# Tuning a minibinder against a DUF4348 protein

The target was a DUF4348 domain-containing protein from Bacteroidota, and the sequence used may represent just one domain.

Target sequence: MRYLFTLLSLILLLNCKITIGQHVDCDKTKISNSDKFLLNEFWKKFTLAINAKNKAELSTLIKFPFTCDYCEIKTVNKTNGLYLKVTKKLFYQSQYKIFLDPKLQKIVNKENILDILSVTSENNHCHYDFSYVSIKQSKDWEGQQHFFSLKKVNGKFVITSAWTIP

The starting design was a 74-residue minibinder: MEATLEKVEDLYVLRLDDKHNRVAVFDSEEDAYRAARYVATGYPANGRPRDVYIRDPDGRRFVFRPDGTLVEIR

Predicted structure:
């Protein structure tokens, strides 16, 4: 191999670059001012749309289809059996109701998004989630939280999924 | 807590063995692991931190520690 020594040097350089330049630090304290502005604009519109029960405004804050693991699966294609990707049509017909939860309405009127936002790093991607407690933890139950995931799409934050965990 | 992650067509189904045998469904494996980490850390609200043992679609086993650290198990 006429370039074996140079190949070894490139491997060492790549390893150094991976450890120094490849880490994405996804921390609430390191969100850019531009992204903070966009998150606050999302939250303002979301709060107004929820308070007004405005389906059309809510739909502008969602990337369709969105995944919803607790949405109703009545009259839509059941290729996976238990839940469906919610289309804009299905949203208008019924699934907009997930945004009418009084507990969600309380949170959007009480909290600032930047205070409740969860920011995590997974595989060098930043993930933005917010949640509210739907069932309080008790001695005999771990509780339940409803989550919404946010992604920046075309320069604005939108909801891409809705899900629950204990 | 024990969990299994299955790939069903284009979806990732995370099954938890909690009291209600909760099932959560995601568009990516990455999203499913993020949810499992939230369960393990009890983050962002009021959950009890715990070990979450996961079997992935390839049969590999992992544990999310209460601090969110992911460790592969043999």
């Amino acid at each position: 191999m006429r370039y074996l020594f140079t190949l070894l040097s490139l491997i060492l350089l790549l390893n150094c670059k991976i450890t120094i330049g490849q880490h994405v630090d996804c921390d609430k304290t390191k969100i850019s001012n531009s992204d903070k502005f966009l998150l606050n604009e999302f939250w303002k519109k979301f709060t107004l749309a929820i308070n007004a029960k405005n389906k059309a405004e809510l739909s502008t804050l969602i990337k369709f289809p969105f995944t919803c693991d607790y949405c109703e699966i009545k009259t839509v294609n059941k290729t996976n059996g238990l839940y469906l990707k919610v289309t804009k049509k299905l949203f208008y017909q019924s699934q907009y109701k997930i945004f009418l939860d009084p507990k969600l309405q309380k949170i959007v009127n009480k909290e600032n998004i930047l205070d409740i936002l969860s920011v995590t790093s997974e595989n060098n991607h930043c993930h933005y989630d917010f949640s509210y407690v739907s069932i309080k933890q008790s001695k005999d139950w771990e509780g339940q939280q409803h989550f919404f995931s946010l992604k920046k799409v075309n320069g604005k934050f939108v909801i891409t999924s809705a899900w629950t965990i204990p | 807590m024990e969990a299994t992650l299955e790939k069903v067509e284009d979806l990732y189904v995370l099954r938890l063995d909690d009291k209600h045998n909760r099932v959560a469904v995601f568009d990516s494996e990455e999203d499913a692991y993020r949810a499992a980490r939230y369960v393990a850390t009890g983050y962002p609200a009021n959950g009890r931190p715990r070990d979450v043992y996961i079997r992935d679609p390839d049969g590999r086993r992992f544990v999310f520690r209460p601090d969110g650290t992911l460790v592969e198990i043999r």

The site lay across a set of target strands bearing greasy side chains (Phe147, Trp163, Ile165) and polar ones (Glu122, His127, Asp129), with loops around the edges. Below, residues numbered 50 or lower belong to the binder, and all higher numbers to the target.

Every structure and binding effect here, however plausible, was computed rather than measured. Each variant was built on the best design so far and compared with it.

## 1. L16I

Leu16, on the binder's second strand, rested against the target's terminal Pro166. With L16I, the design came out behind in the prediction. Isoleucine touched Ile165 instead. The two side chains are equally large, but isoleucine branches closer to the backbone, and that shape may have suited this spot less well.

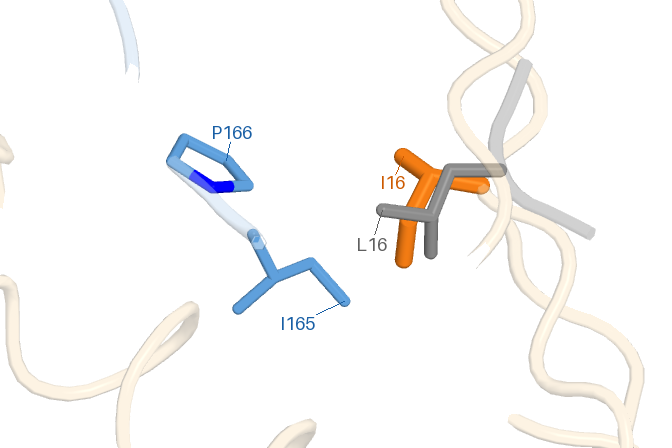
L16I near target Ile165 and Pro166, with the old side chain in gray, the new one in orange and target residues in blue. In every panel, a dashed line is a polar contact in that particular model; the text goes by what most predictions agree on, which may be fewer bonds.

## 2. R34H

Arg34, on the binder's first helix, formed a salt bridge with Asp129, hydrogen-bonded to His127 and Ser149, and leaned on Glu122. The R34H variant came out far behind in the prediction, with no reliable placement on the target. Histidine is shorter and mostly uncharged, so it probably could not hold this polar cluster together.

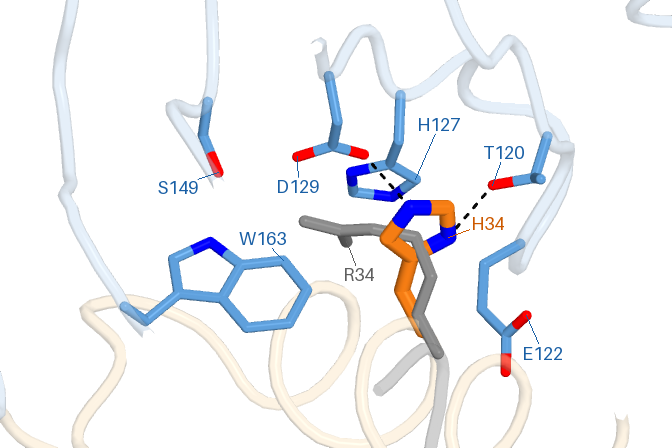
R34H among target Glu122, His127, Asp129 and Ser149.

## 3. R34Q

R34Q exchanged the same arginine, Asp129's salt-bridge partner, for glutamine. The prediction put it far behind, and its position on the target was uncertain. Glutamine is flexible and can donate hydrogen bonds, which suggests that the missing ingredient was arginine's charge or reach.

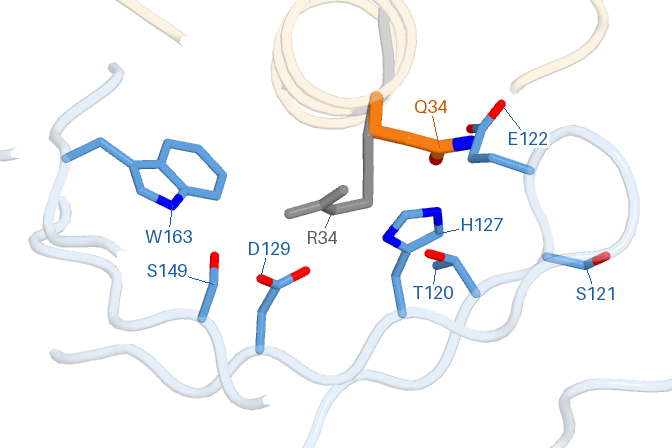
R34Q laid onto the earlier design's pose, near target Glu122, His127 and Asp129.

## 4. L11K and R37L

Leu11, on the second strand, touched the target's Tyr83, while Arg37, on the helix, made a salt bridge with Glu122. Together, L11K and R37L came out far behind in the prediction, without a dependable complex. One put a positive charge near the target's Lys85 and the other removed a charge pair, so either could have been responsible.

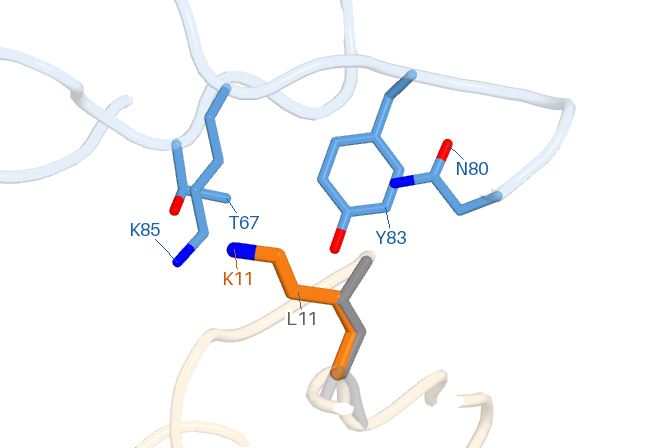
L11K laid onto the earlier design's pose, near target Tyr83 and Lys85.

## 5. E30H

The helix residue Glu30 hydrogen-bonded to His125 and His127 and lay against Glu122 and Asn123. E30H left the design far behind in the prediction, and no trustworthy arrangement emerged. A carboxylate can accept hydrogen bonds in several directions, a job that a neutral ring probably did poorly between the target's histidines.

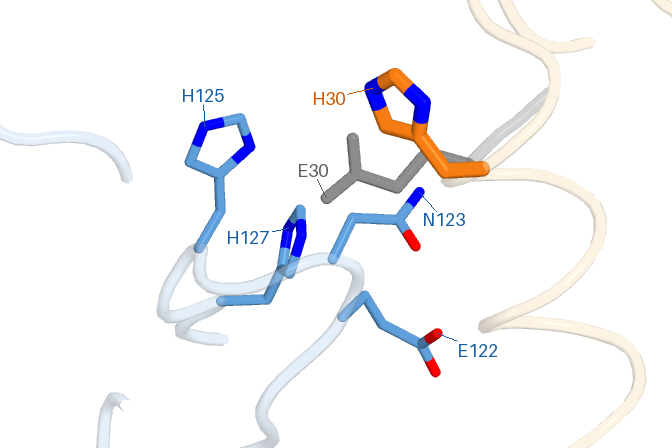
E30H laid onto the earlier design's pose, beside target Asn123, His125 and His127.

## 6. Y38L

Tyr38 extended from the helix across Ser118, Thr120, Phe147, Trp163 and Ile165, and hydrogen-bonded to Asp129. Y38L came out far behind in the prediction and could not be placed with confidence. Leucine kept the greasiness but offered neither a broad ring nor a hydroxyl, and this partly aromatic, partly polar patch may have needed both.

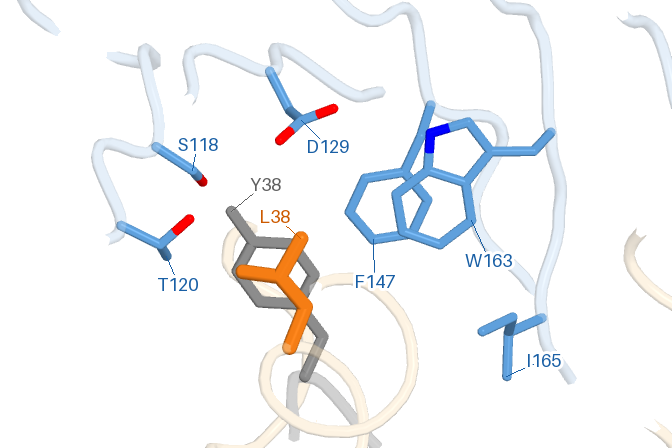
Y38L among target Thr120, Asp129, Phe147, Trp163 and Ile165.

## 7. H20S

His20 sat in a binder loop against the target's Trp141. H20S came out about level in the prediction, so the starting design remained the best so far. Serine still touched Trp141, and the binder's Arg22 picked up a hydrogen bond to Thr164. The histidine ring appeared to be dispensable.

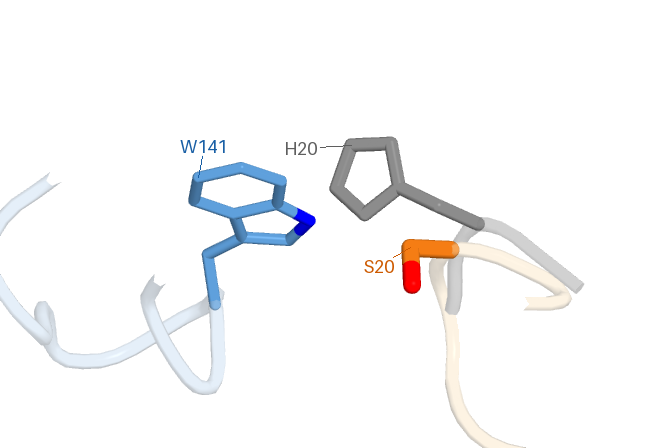
H20S beside target Trp141.

## 8. P44V and R50G

These substitutions both fell in loops, where Pro44 rested on Gln145 and Phe147 and Arg50 only grazed Glu142. The pair came out behind in the prediction. Val44 contacted Ile165 instead, and Gly50 had no lasting partner. The binder's Tyr38 and Tyr43 gained hydrogen bonds, while Asp27 lost its bond to Thr67. Removing a proline and adding a glycine can each loosen a loop, so the likely cost could not be assigned to one.

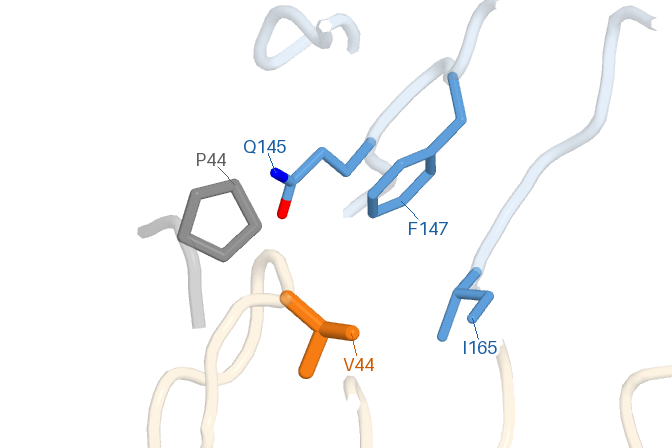
P44V near target Gln145, Phe147 and Ile165, with the old binder laid onto the new pose.

## 9. E9F and R34E

E9F changed a loop glutamate with no persistent target contact, and R34E reversed the charge of the arginine paired with Asp129. In the prediction this variant came out far behind, with no convincing docked structure. Repulsion from Asp129 and Glu122 would fit the earlier results at position 34, although E9F was never tested alone.

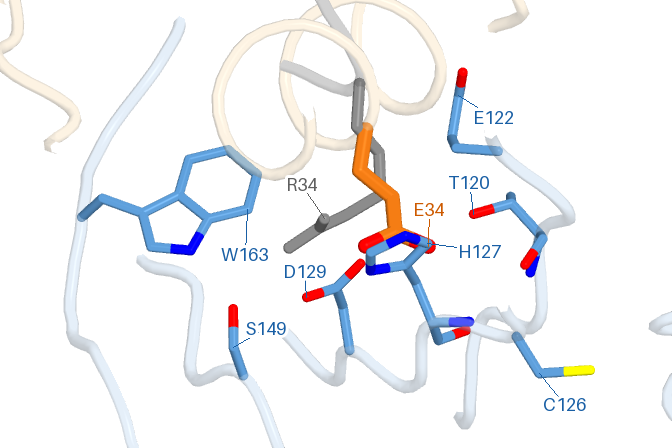
R34E laid onto the earlier design's pose, near target Glu122, His127 and Asp129.

## 10. A35K and Y38K

Two helix residues became lysine: Ala35, which nestled against Trp163, and Tyr38, which spanned Phe147, Trp163 and Asp129. The result came out behind in the prediction.

The binder settled in a shifted position. Lys35 formed a salt bridge with Asp69, hydrogen-bonded to Thr164 and touched Ile165. Lys38 paired with Glu122 and lay along Trp163 and Ile165. Meanwhile, the binder's Phe26 left Trp163, and Asp27 and Glu30 lost hydrogen bonds to Thr67 and His125. The new charge pairs apparently did not repay the loss of the original fit.

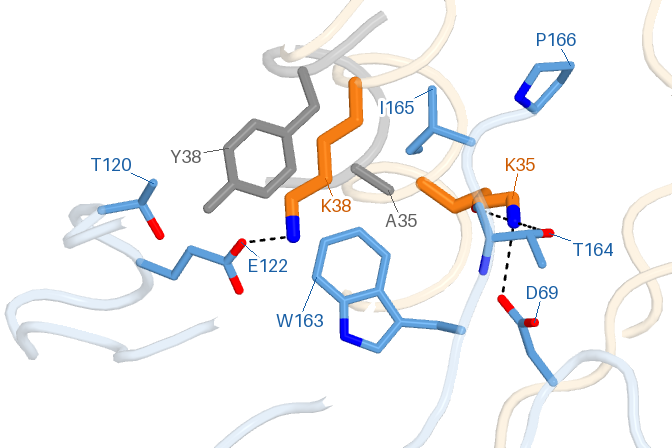
Y38K and A35K among target Asp69, Glu122, Trp163, Thr164 and Ile165.

## 11. S28E and Y33F

Neither Ser28, in a loop, nor Tyr33, on the helix, had a regular partner on the target. With S28E and Y33F, the design came out far ahead in the prediction and became the best so far.

The contacts did not explain the gain. Glu28 stayed clear of the target and Phe33 merely brushed Glu122, while the Asp27 bond to Thr67 and the Tyr38 contact with Ser118 disappeared. The substitutions may have steadied the binder's own fold, but neither could be credited individually. Both were carried forward.

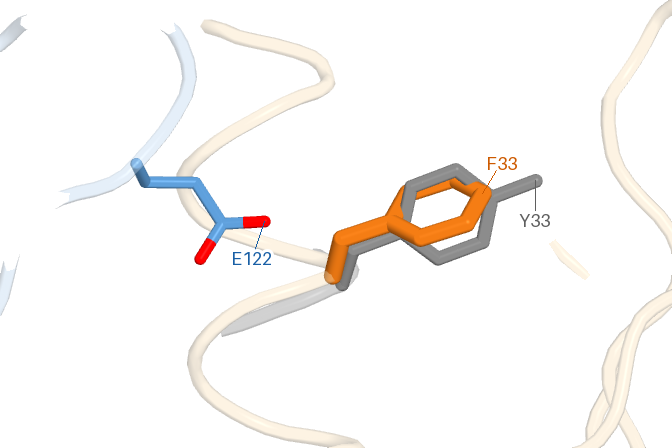
Y33F near target Glu122.

## 12. F26S and R37Q

Phe26, on the third strand, lay against Trp163, and Arg37 still paired with Glu122. F26S with R37Q came out far behind in the prediction, leaving the binder's placement unresolved. The variant gave up an aromatic contact and a salt bridge at once, and either loss might have mattered.

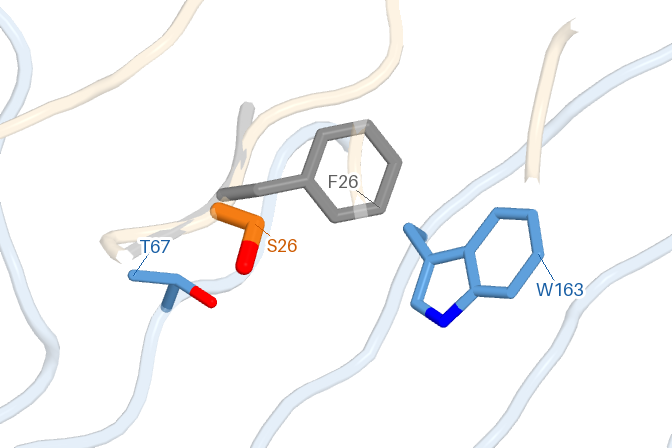
F26S laid onto the earlier design's pose, near target Thr67 and Trp163.

## 13. R22F and Y38K

The loop residue Arg22 now hydrogen-bonded to the Gly143 backbone and touched Gln144 and Pro166, while Tyr38 covered its patch around Phe147 and Trp163. Combining R22F and Y38K put the design far behind in the prediction, with no reliable binding arrangement. Losing the tyrosine was a likely cause, given the Y38L result, though a bulky ring at position 22 may have contributed.

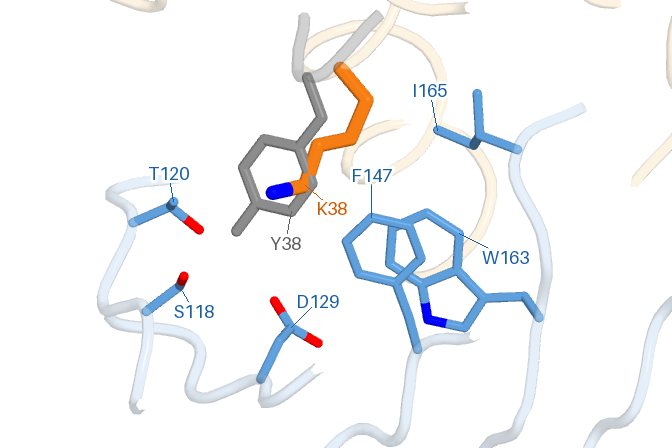
Y38K among target Asp129, Phe147, Trp163 and Ile165.

## 14. R22S

R22S alone shortened the arginine that reached Gly143, Gln144 and Pro166. It came out ahead in the prediction and was kept in the new best design so far. Serine retained only the Pro166 contact, but the binder's Asn46 gained a backbone-to-backbone hydrogen bond with that proline, and Asp27 regained Thr67. A small side chain may have let the binder settle more closely around the end of the target's chain.

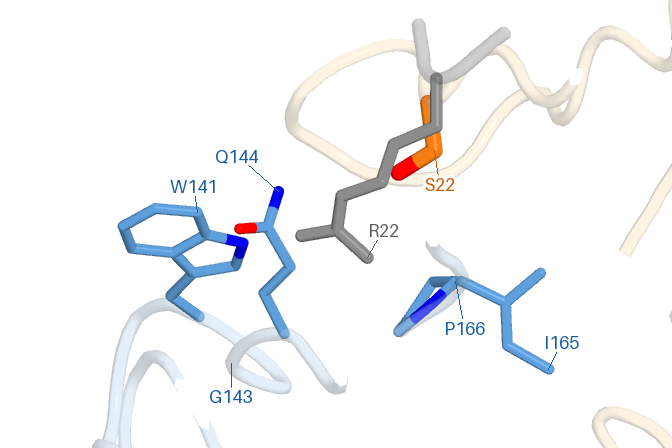
R22S near target Gly143, Gln144 and Pro166.

## 15. A35S

A35S added a hydroxyl to the alanine tucked against Trp163. Small as it was, the substitution came out far behind in the prediction. Ser35 only skimmed Trp163 and Ile165, and the binder shifted. It gained some contacts through Arg37, Tyr38 and Tyr43, but Asp10 and Leu11 lost Lys85, and Leu16 lost Pro166. A polar group was probably unwelcome so close to the tryptophan. The lysine tried here earlier had been long enough to reach polar partners farther away.

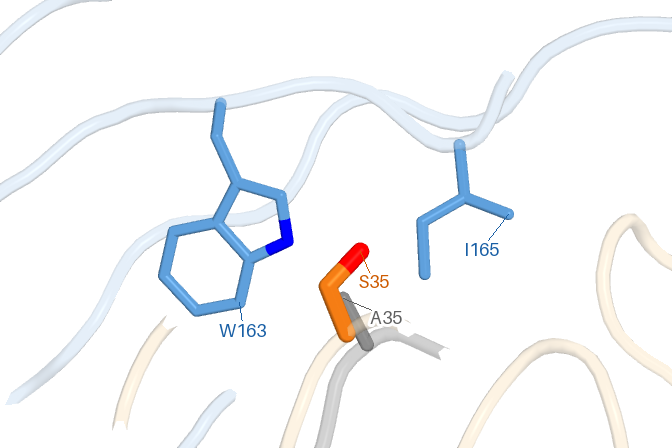
A35S beside target Trp163 and Ile165.

## 16. D10S and P44N

The loop residue Asp10 made a salt bridge with Lys85, and Pro44 lay on Phe147 while its backbone hydrogen-bonded to Gln145. D10S plus P44N came out far behind in the prediction. The binder moved, Ser10 found no stable partner, and Asn44 touched Ile165, as valine had. Contacts from Leu11, Val25 and Asp27 were also lost. Proline may have held its loop over Phe147, but the missing salt bridge could equally have explained the drop.

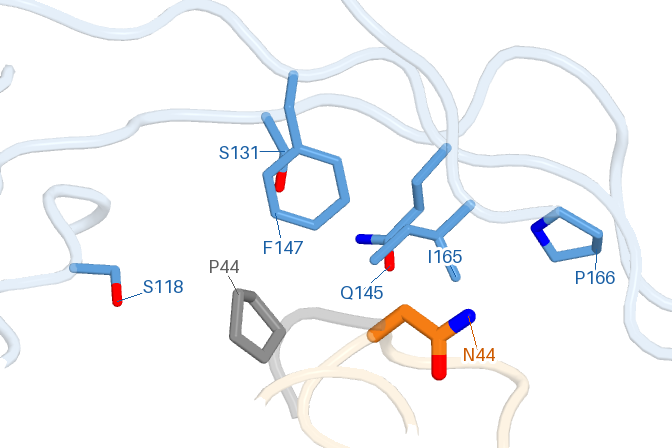
P44N near target Gln145, Phe147 and Ile165.

## 17. D18N

Asp18, in a binder loop, made only glancing contact with Pro166. D18N came out roughly even in the prediction and was not kept. Asparagine touched and hydrogen-bonded to Glu142, plausibly an easier approach without the negative charge, and Ser22 bonded to the Pro166 backbone. However, the binder's Asn46 lost its links to Glu142, Gln145 and Pro166, so gains and losses may have cancelled.

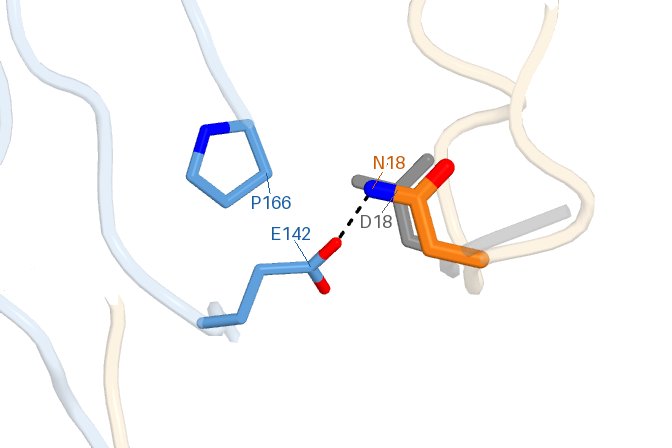
D18N near target Glu142 and Pro166.

## 18. V23F and R37N

Val23, on the third strand, lightly touched Asp69 and Thr164, and Arg37 held its salt bridge with Glu122. The prediction placed V23F with R37N far behind. In a shifted complex, Phe23 reached Leu82, Asn37 had no consistent partner, and Asn46 lost its backbone bond to Pro166. The larger ring may have displaced the binder, or the lost charge may have let it slip.

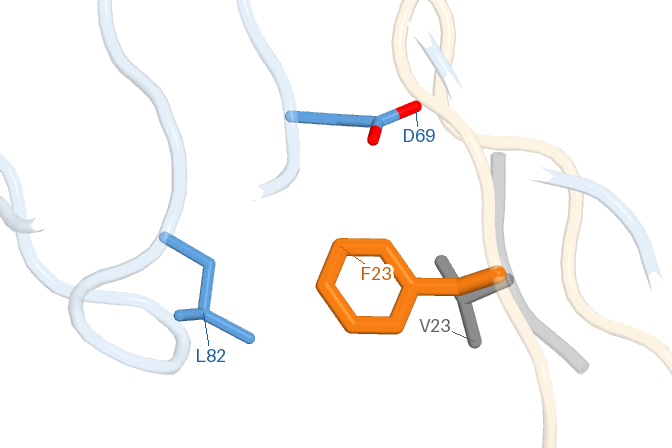
V23F near target Asp69 and Leu82.

## 19. D18T and A45V

D18T replaced the aspartate that grazed Pro166, and A45V enlarged a loop alanine resting on Ile165. This variant came out ahead in the prediction, and both substitutions were kept.

Thr18 touched and hydrogen-bonded to Glu142, as Asn18 had, and the binder's Lys19 and His20 also bonded to that glutamate. Val45 lay against Phe147 and Pro166, and Leu16 gained Ile165, while Asn46 again lost contacts with Glu142, Gln145 and Pro166. A neutral donor beside an acid and extra hydrocarbon beside a ring both made chemical sense, but their contributions were not separated.

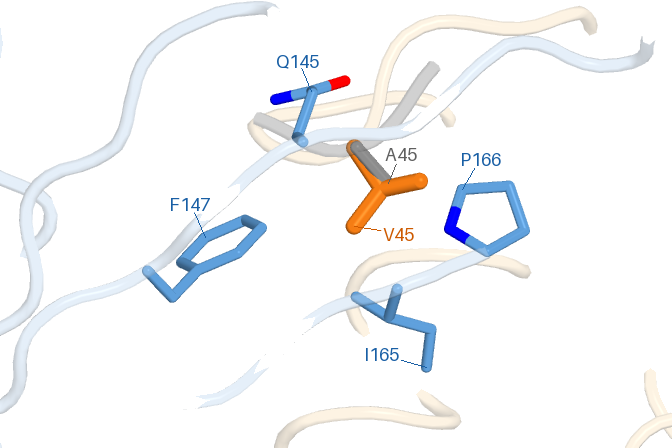
A45V near target Phe147, Ile165 and Pro166.

## The resulting design

The best design overall was variant 19, carrying D18T, R22S, S28E, Y33F and A45V. It came out far ahead of the starting design in the prediction, with a confidently modelled interface.

Final sequence: MEATLEKVEDLYVLRLDTKHNSVAVFDEEEDAFRAARYVATGYPVNGRPRDVYIRDPDGRRFVFRPDGTLVEIR

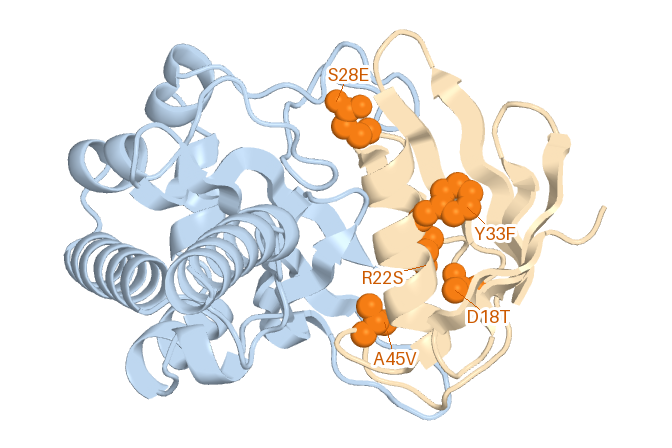
The whole final complex, with the target in pale blue, the binder in pale orange and side chains that differ from the start as orange spheres.

## What this target wants from a binder

The predictions favored keeping the helix face that met the target's strands: glutamate at 30 for His127 and its neighbors, arginine at 34 for Asp129, alanine at 35 against Trp163, and tyrosine at 38 to cover Phe147 and Trp163 while bonding to Asp129. Single substitutions at each were very costly. Leucine was also preferred to isoleucine at 16.

The evidence was less direct for Asp10 and Leu11 near Lys85, Phe26 on Trp163, Pro44 on Phe147, and Arg37. Variants replacing them fell behind, but always carried another substitution, and Arg37's salt bridge was not among the final contacts.

Predicted gains came around the edges. A small serine at 22 helped on its own. Glu28 with Phe33 helped as a pair, for unclear reasons, as did a neutral Thr18 by Glu142 with a greasy Val45 by Phe147.

The predictions argued against removing the positive charge at 34, the carboxylate at 30 or the tyrosine at 38, and against placing a hydroxyl at 35. They also gave no support to trading the established fit for new contacts, since every variant that shifted the binder's position came out behind.